The target is a histidine kinase from Actinomycetota.

Target sequence: MRVREAMSGDVLIVGPEHTLRQAAEMMAQRGVGSAVVVDPDSEGVGIMTERDVLKAVGAGLDVDVERTAAHLTPEVVYAGPDWTVHEAAEAMSRGGFRHLVVLDDDEVVGMISVRDIVRVWVGAPAVASI

Starting minibinder sequence: SSEAARQFRALLRDVKREGSAEIELLTLAGVRYRVRGEAIWPAGVDPSDRARAGVLATRERLPPLQ

This is the structural model for those sequences.
């Protein structure tokens, strides 16, 4: 199975001026651990994760003041859509990431998470996984 | 489309072509980043297979201009 077949089509997108609280609320509401941070006119400027929000909280920052643009994930792997799910899982394990951004040439086309990989490994449709 | 997004896409292309590249970004929110990109491949894939190349991008937030 290839990454393009297993990746999430439901990618949360947030603006760079959203606060960390707003981003966290949107992530919680959608049941996702990451968001693509873009300006109004483009895609794929950066990624923010629940771990980035956790780091800010742990540092004592005010999540109602801090903006997503200042808290982008520092290291991101951009995987190919023709990577296998096993190859993606190995990259996540070696790098300690929970998600990869899927890049088709120079365009961000999706995101694959550990949750997506677990869903595929249990051989179930997306709605049947636990 | 924003200039930062165009610069980032150019970085990804340059990394795949050259093996590595570096840029500085200024977001619309005024946040400055240095971004370094390096070509990577899945374990067991021959690096000559450019269709299978991925990119490891590392962002470093730069201090605000004084």
């Amino acid at each position: 199975m290839r990454v393009r077949e297993a990746m999430s089509g439901d990618v949360l997108i947030v603006g760079p001026e959203h606060t960390l609280r707003q981003a966290a609320e949107m992530m919680a509401q959608r049941g996702v651990g990451s968001a693509v941070v873009v300006d109004p006119d483009s895609e794929g400027v950066g990624i923010m994760t629940e771990r980035d929000v956790l780091k800010a909280v742990g540092a004592g920052l005010d999540v109602d003041v801090e903006r997503t643009a200042a808290h982008l994930t520092p290291e991101v792997v951009y995987a190919g859509p023709d990577w296998t799910v096993h190859e993606a899982a190995e990259a996540m394990s070696r790098g300690g990431f929970r998600h990869l951004v899927v890049l088709d040439d120079d365009e961000v086309v999706g995101m694959i998470s550990v949750r997506d990989i677990v869903r595929v490994w249990v051989g179930a449709p997306a709605v049947a996984s636990i | 489309s924003s200039e930062a997004a165009r610069q980032f896409r150019a970085l990804l292309r340059d990394v795949k072509r050259e093996g590595s590249a570096e840029i500085e970004l200024l977001t619309l929110a005024g946040v400055r980043y240095r971004v370094r990109g390096e070509a990577i491949w899945p374990a067991g894939v021959d690096p000559s297979d450019r269709a299978r190349a991925g990119v490891l991008a590392t962002r470093e937030r730069l201090p605000p201009l004084q």

None of these binders was made or tested; all structures and binding effects are computed predictions.

Is Thr27Trp with Tyr33Met likely to improve, impair or maintain binding? It likely impairs it, so the starting design remains the reference, the best so far. The binder's Tyr33 hydrogen-bonds to the backbone of target Ala69 and rests on Leu72, while its Thr27 grazes target Val45 and Ala69. The mutant cannot be placed reliably, leaving the cause uncertain.

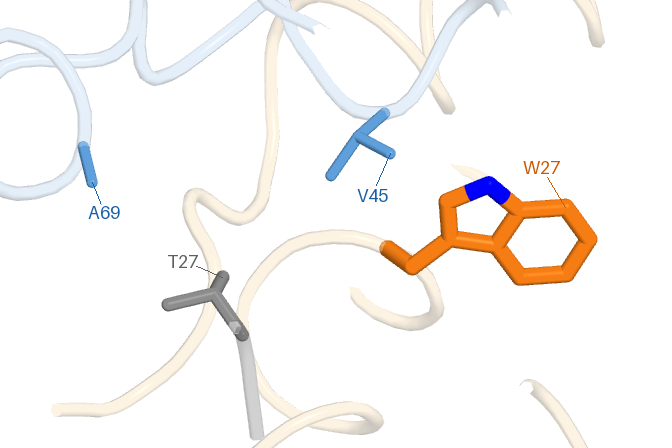
Thr27Trp overlaid on the reference pose near target Val45 and Ala69, with the old side chain gray, the new one orange and target residues blue. Throughout, dashed lines are the polar contacts of just the one model drawn; the text follows the consensus of the predictions, so the two can differ.

Is the mutant with Val31Lys, Pro42Asn and Arg52Pro predicted to bind more strongly? No, it appears weaker. In the reference, binder Val31 meets target Ala69 and Ala70, binder Pro42 meets target Trp83 and Glu87, and binder Arg52 forms a salt bridge with that glutamate. Proline cannot supply this bridge, but no dependable structure emerges and no single mutation can be blamed.

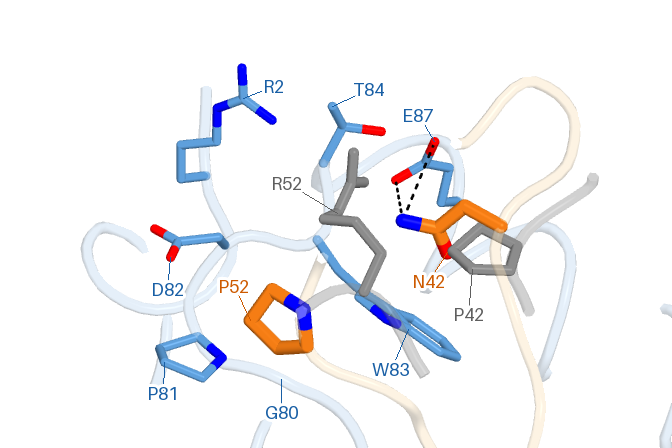
Arg52Pro and Pro42Asn near target Arg2, Asp82, Trp83 and Glu87.

Is Ala53Leu a gain, a loss or neutral for binding? A large predicted gain, and it becomes the reference. This binder loop residue only skims target Trp83, and as leucine also Gly80, which hardly explains the result. The benefit may be indirect: binder Lys16 gains a salt bridge to target Asp106, and binder Arg52 settles against target Asp82.

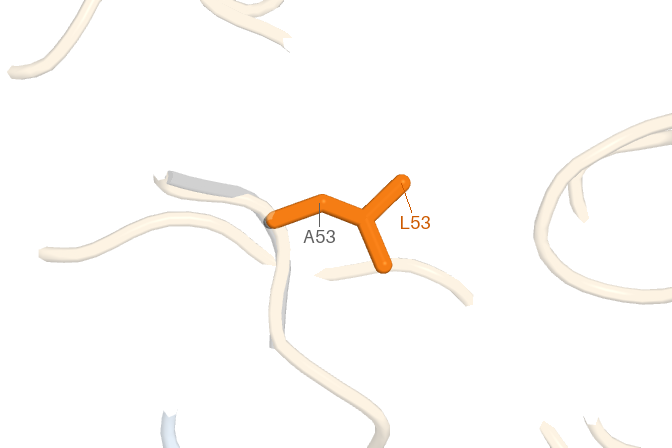
Ala53Leu, with no target residue close enough to draw.

Should Ala29Arg improve, impair or maintain binding? It likely maintains it, and is not kept. The longer side chain in this binder loop retains target Pro16 and reaches Glu17 and Ala69, but forms no salt bridge.

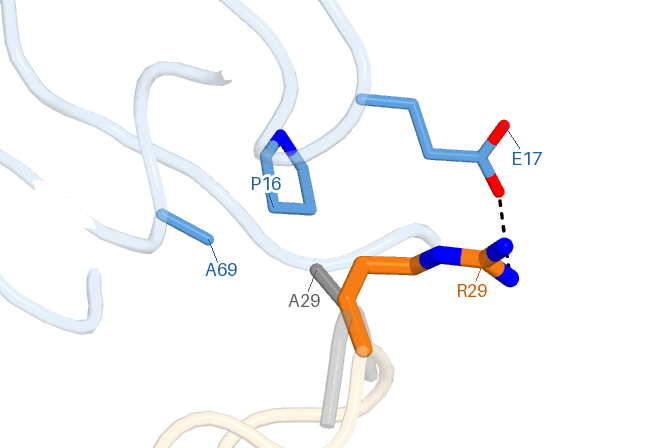
Ala29Arg beside target Pro16, Glu17 and Ala69.

Are Phe8Gly and Leu28Phe together predicted to strengthen binding? No, they appear to weaken it. Glycine removes the binder's ring from target Tyr78 and may loosen the helix. On the binder's second strand, Phe28 keeps a backbone hydrogen bond to target Asp39 but trades packing against Asp39 and Pro40 for Pro16. Either mutation could be responsible.

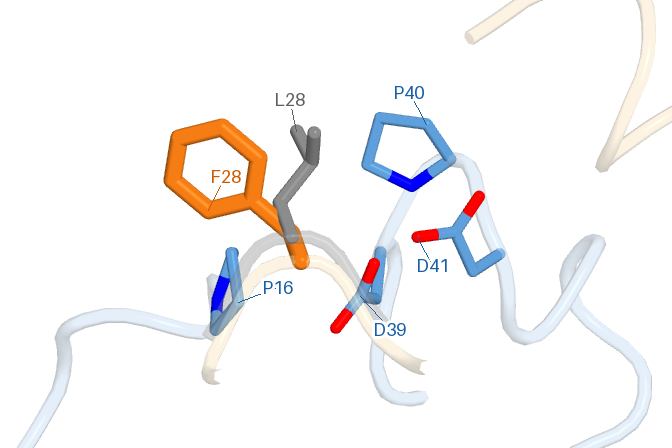
Leu28Phe among target Pro16, Asp39, Pro40 and Asp41.

Does Gly54Ala count as a gain, a loss or neutral? A large predicted loss. Gly54, on the binder's fourth strand, lightly touches target Tyr78 and Trp83, and the mutant has no trustworthy placement. Perhaps a methyl group does not fit, or the backbone needs glycine's flexibility.

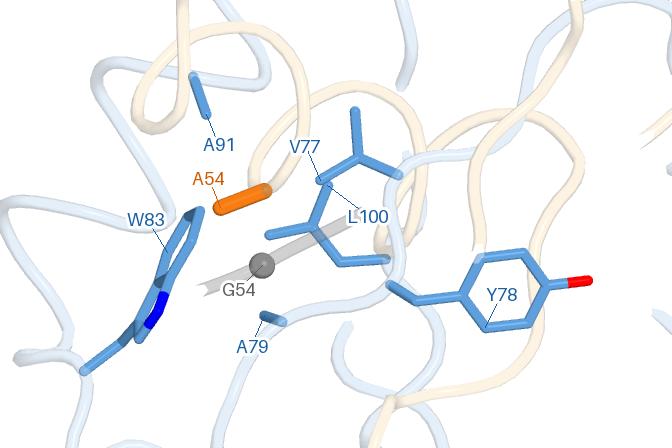
Gly54Ala overlaid on the reference pose near target Val77, Tyr78, Ala79 and Trp83.

Would Ala43Pro with Arg59Tyr improve, impair or maintain binding? The pair likely improves it, and joins the reference. On the binder's fourth strand, Tyr59 preserves arginine's hydrogen bonds to target Val45, Pro74 and Tyr78 while adding packing against Val45, Gly46 and Val76, a largely nonpolar patch that seems suited to a ring. The binder's loop residue Pro43 also meets target Glu90 and Arg94 more fully than alanine, so both may contribute.

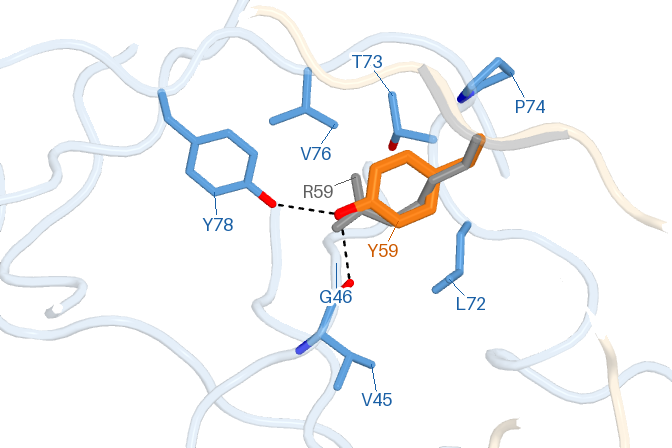
Arg59Tyr among target Val45, Gly46, Leu72, Pro74, Val76 and Tyr78.

Is the mutant with Phe8Tyr and Tyr59Leu expected to bind more strongly? No, it appears far weaker. Binder Tyr8 adds a hydrogen bond to target Tyr78, but binder Leu59 loses the hydrogen bonds to target Val45 and Tyr78 and the packing against Val45, Gly46 and Val76. Leucine's shorter reach and missing hydroxyl are a plausible cause, though not isolated here.

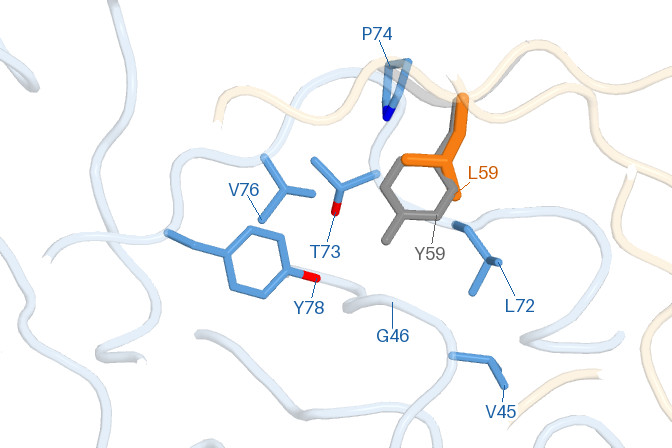
Tyr59Leu among target Val45, Gly46, Leu72, Pro74, Val76 and Tyr78.

Is Asp14Asn best labelled gain, loss or neutral? Neutral, by prediction, so the reference stands. Neither side chain at this binder helix position makes lasting contact with the target, which may be why the charge matters little.

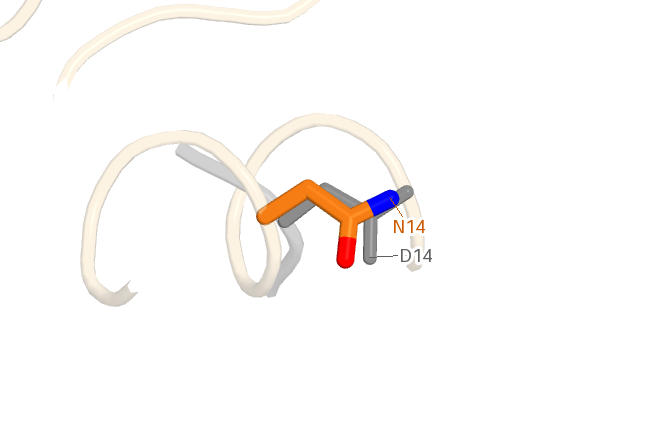
Asp14Asn, with no target residue near enough to show.

Are Leu28Lys and Arg52Met together likely to improve, impair or maintain binding? They likely impair it. Binder Lys28 keeps leucine's contacts with target Asp39 and Pro40. Binder Met52 removes a positive charge near target Arg2, but gives up the salt bridge to Glu87 and the hydrogen bond to the Asp82 backbone, possibly a poor trade.

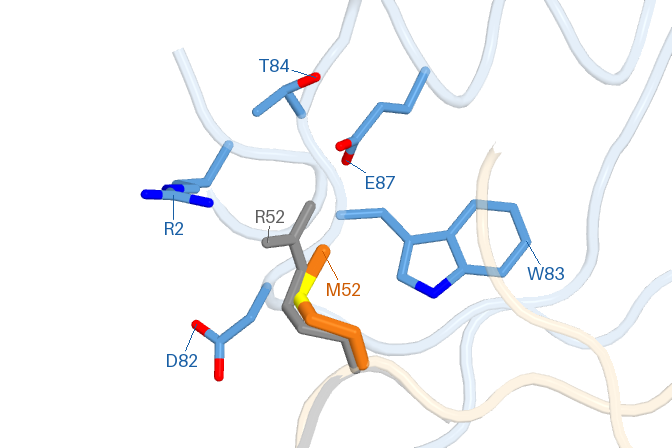
Arg52Met near target Arg2, Asp82, Trp83 and Glu87.

Is Leu12Val predicted to tighten binding? No, it appears comparable, and leucine stays. The smaller helix residue still meets target Leu103 and adds Asp106, while binder Lys16 loses its salt bridge to that aspartate. Either nonpolar side chain seems adequate.

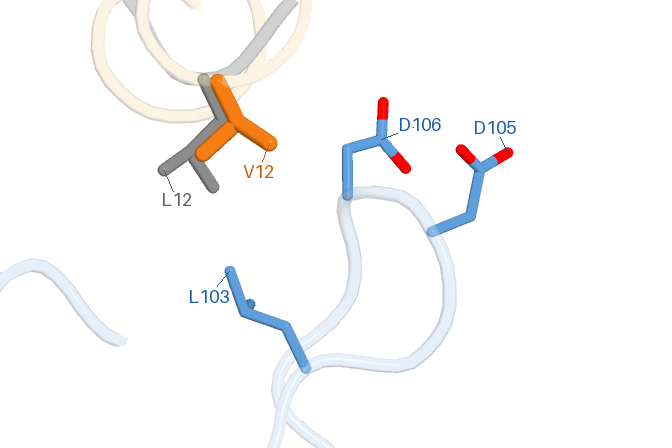
Leu12Val beside target Leu103, Asp105 and Asp106.

Is Phe8Asp with Thr58Tyr a gain, a loss or neutral? A large predicted loss. Binder position 58 lies against target Glu75 either way. Binder Asp8 abandons the ring's contacts with target Val45 and Tyr78 and brings a negative charge near Glu43, which loses its salt bridge to binder Arg9. That suggests, without proving, that position 8 is the cause.

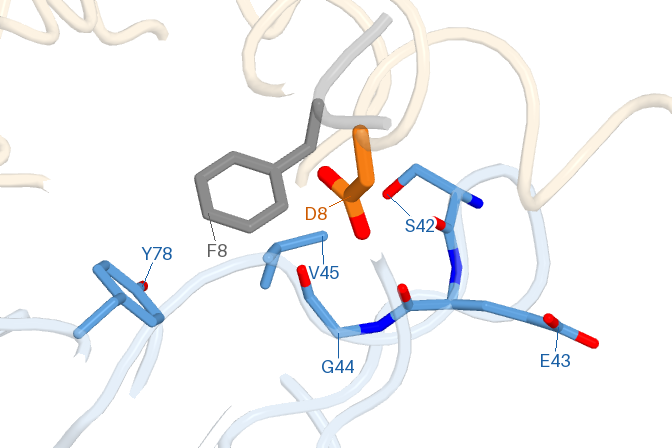
Phe8Asp near target Glu43, Gly44, Val45 and Tyr78.

Should Asp14Asn, Thr27Arg and Ala57Val together improve, impair or maintain binding? They likely improve it, and all enter the reference. Binder Val57 keeps the backbone pairing with target Val76 and contact with Tyr78, and valine generally suits strands. The binder's Asn14 and Arg27 have no lasting target contact, though its Leu28 now reaches target Pro16, Val45 and Ala69, the last previously met by binder Thr27. Asp14Asn alone appears neutral, which points to the other two without separating them.

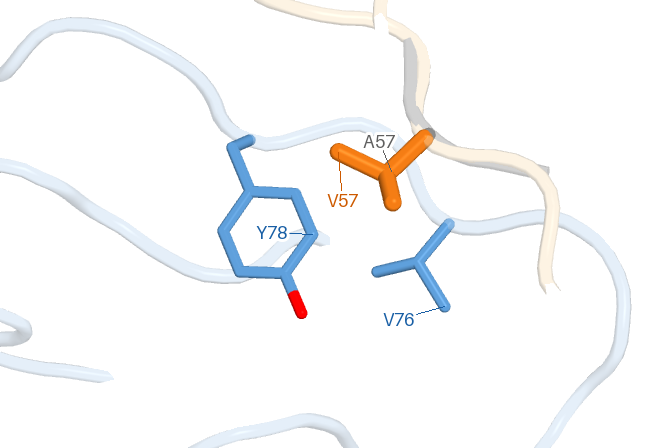
Ala57Val beside target Val76 and Tyr78.

Is the Pro43Glu mutant predicted to bind more strongly? No, it appears comparable, so proline remains. Glutamate in this binder loop only brushes target Glu90 and Arg94, forming no salt bridge. Proline's closer contact therefore seems dispensable, hinting that Arg59Tyr matters more in their joint gain.

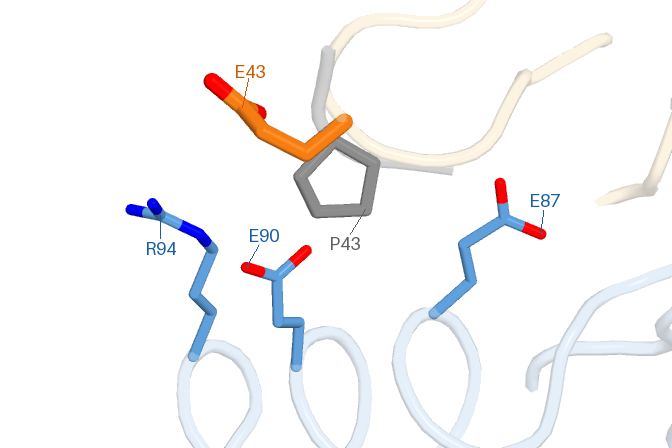
Pro43Glu near target Glu87, Glu90 and Arg94.

Does Ser2Ala amount to a gain, a loss or no change? It is predicted to be neutral, and is not kept. The binder loses a hydrogen bond to target Asp39, which may be worth little so near a potentially mobile chain end.

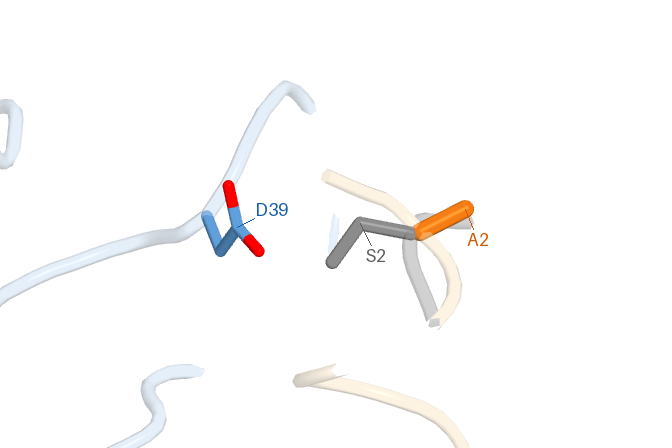
Ser2Ala beside target Asp39.

Would Pro42Trp with Arg52Lys improve, impair or maintain binding? The pair likely impairs it. Binder Trp42 adds contact with target Ala91 and Arg94, and binder Lys52 retains arginine's interactions, including the bridge to target Glu87. The contacts do not explain the loss; proline may help shape its loop.

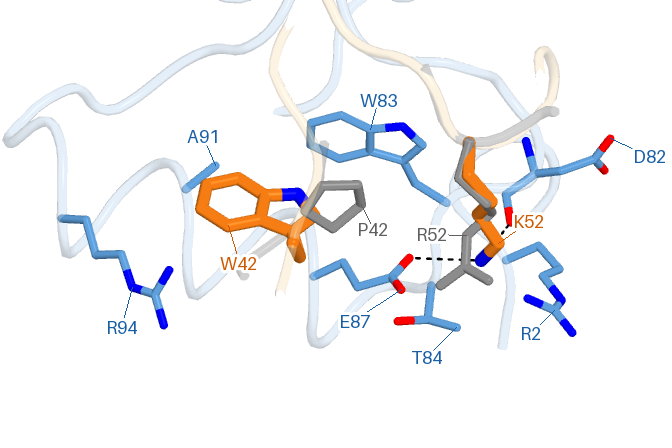
Arg52Lys and Pro42Trp near target Asp82, Trp83, Glu87, Ala91 and Arg94.

Are Ala4Asn and Leu53Phe together expected to strengthen binding? No, binding appears comparable, and the reference holds. Both binder positions stay at the fringe, 4 near target Val45 and 53 near target Gly80 and Trp83, where extra bulk seems tolerated.

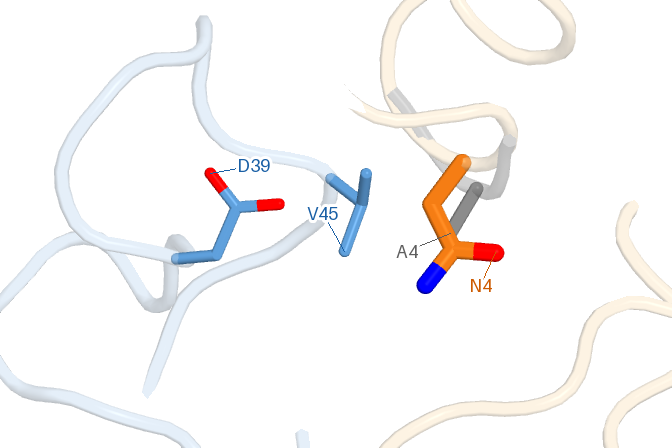
Ala4Asn near target Asp39 and Val45.

Is the mutant with Phe8Tyr, Pro63Ser and Leu65Ala a gain, a loss or neutral? A predicted loss. Binder Tyr8 gains a hydrogen bond to target Tyr78, while binder Tyr59 loses its own and its contact with target Val76, suggesting competition. The binder's tail positions 63 and 65 make no lasting target contact, but could act indirectly.

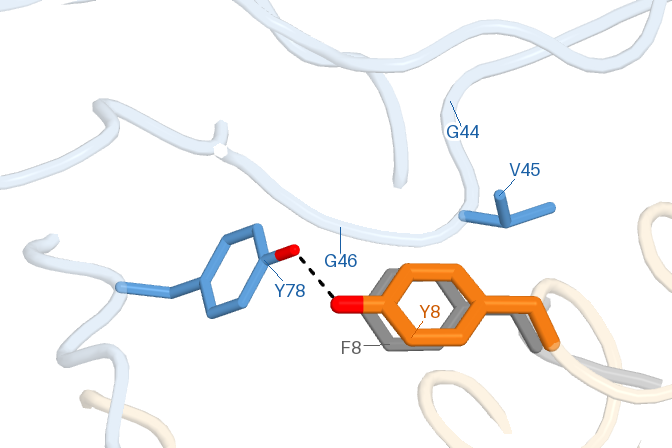
Phe8Tyr among target Gly44, Val45, Gly46 and Tyr78.

Which design is best overall? The one carrying Asp14Asn, Thr27Arg, Ala43Pro, Ala53Leu, Ala57Val and Arg59Tyr, predicted to bind far better than the start through a confidently modelled interface.

Final sequence: SSEAARQFRALLRNVKREGSAEIELLRLAGVRYRVRGEAIWPPGVDPSDRARLGVLVTYERLPPLQ

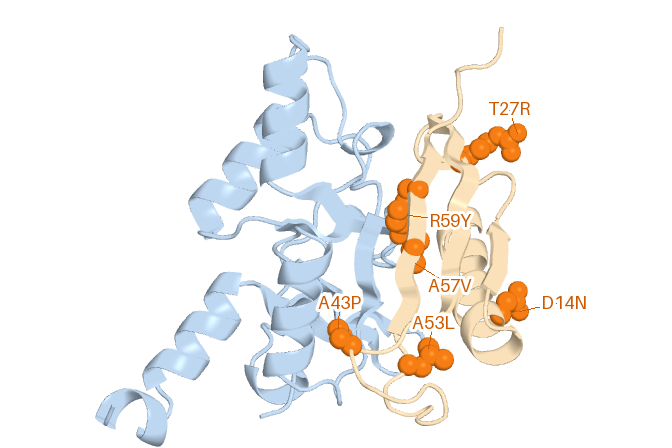
The final complex, with the target pale blue, the binder pale orange and side chains that differ from the start as orange spheres.

What does this target want from a binder? The predictions favor a strand whose positions 55, 57 and 59 pair with the backbone of target Tyr78, Val76 and Pro74. On the binder, they favor tyrosine at 59 for both packing and hydrogen bonding, glycine at 54, and a bulky nonpolar residue at 53. Evidence from combined mutations also supports the binder's Phe8 against target Val45 and Tyr78, its Arg52 bridging to target Glu87, and its Leu28, Tyr33, Pro42 and Val57.

The predictions disfavor even alanine at binder position 54, along with combinations that replace Phe8, put leucine at 59, or remove Pro42 or Arg52. Binder positions 2, 4, 12, 14, 29 and 43 appear to tolerate the mutations tried, and added contacts alone do not ensure stronger predicted binding.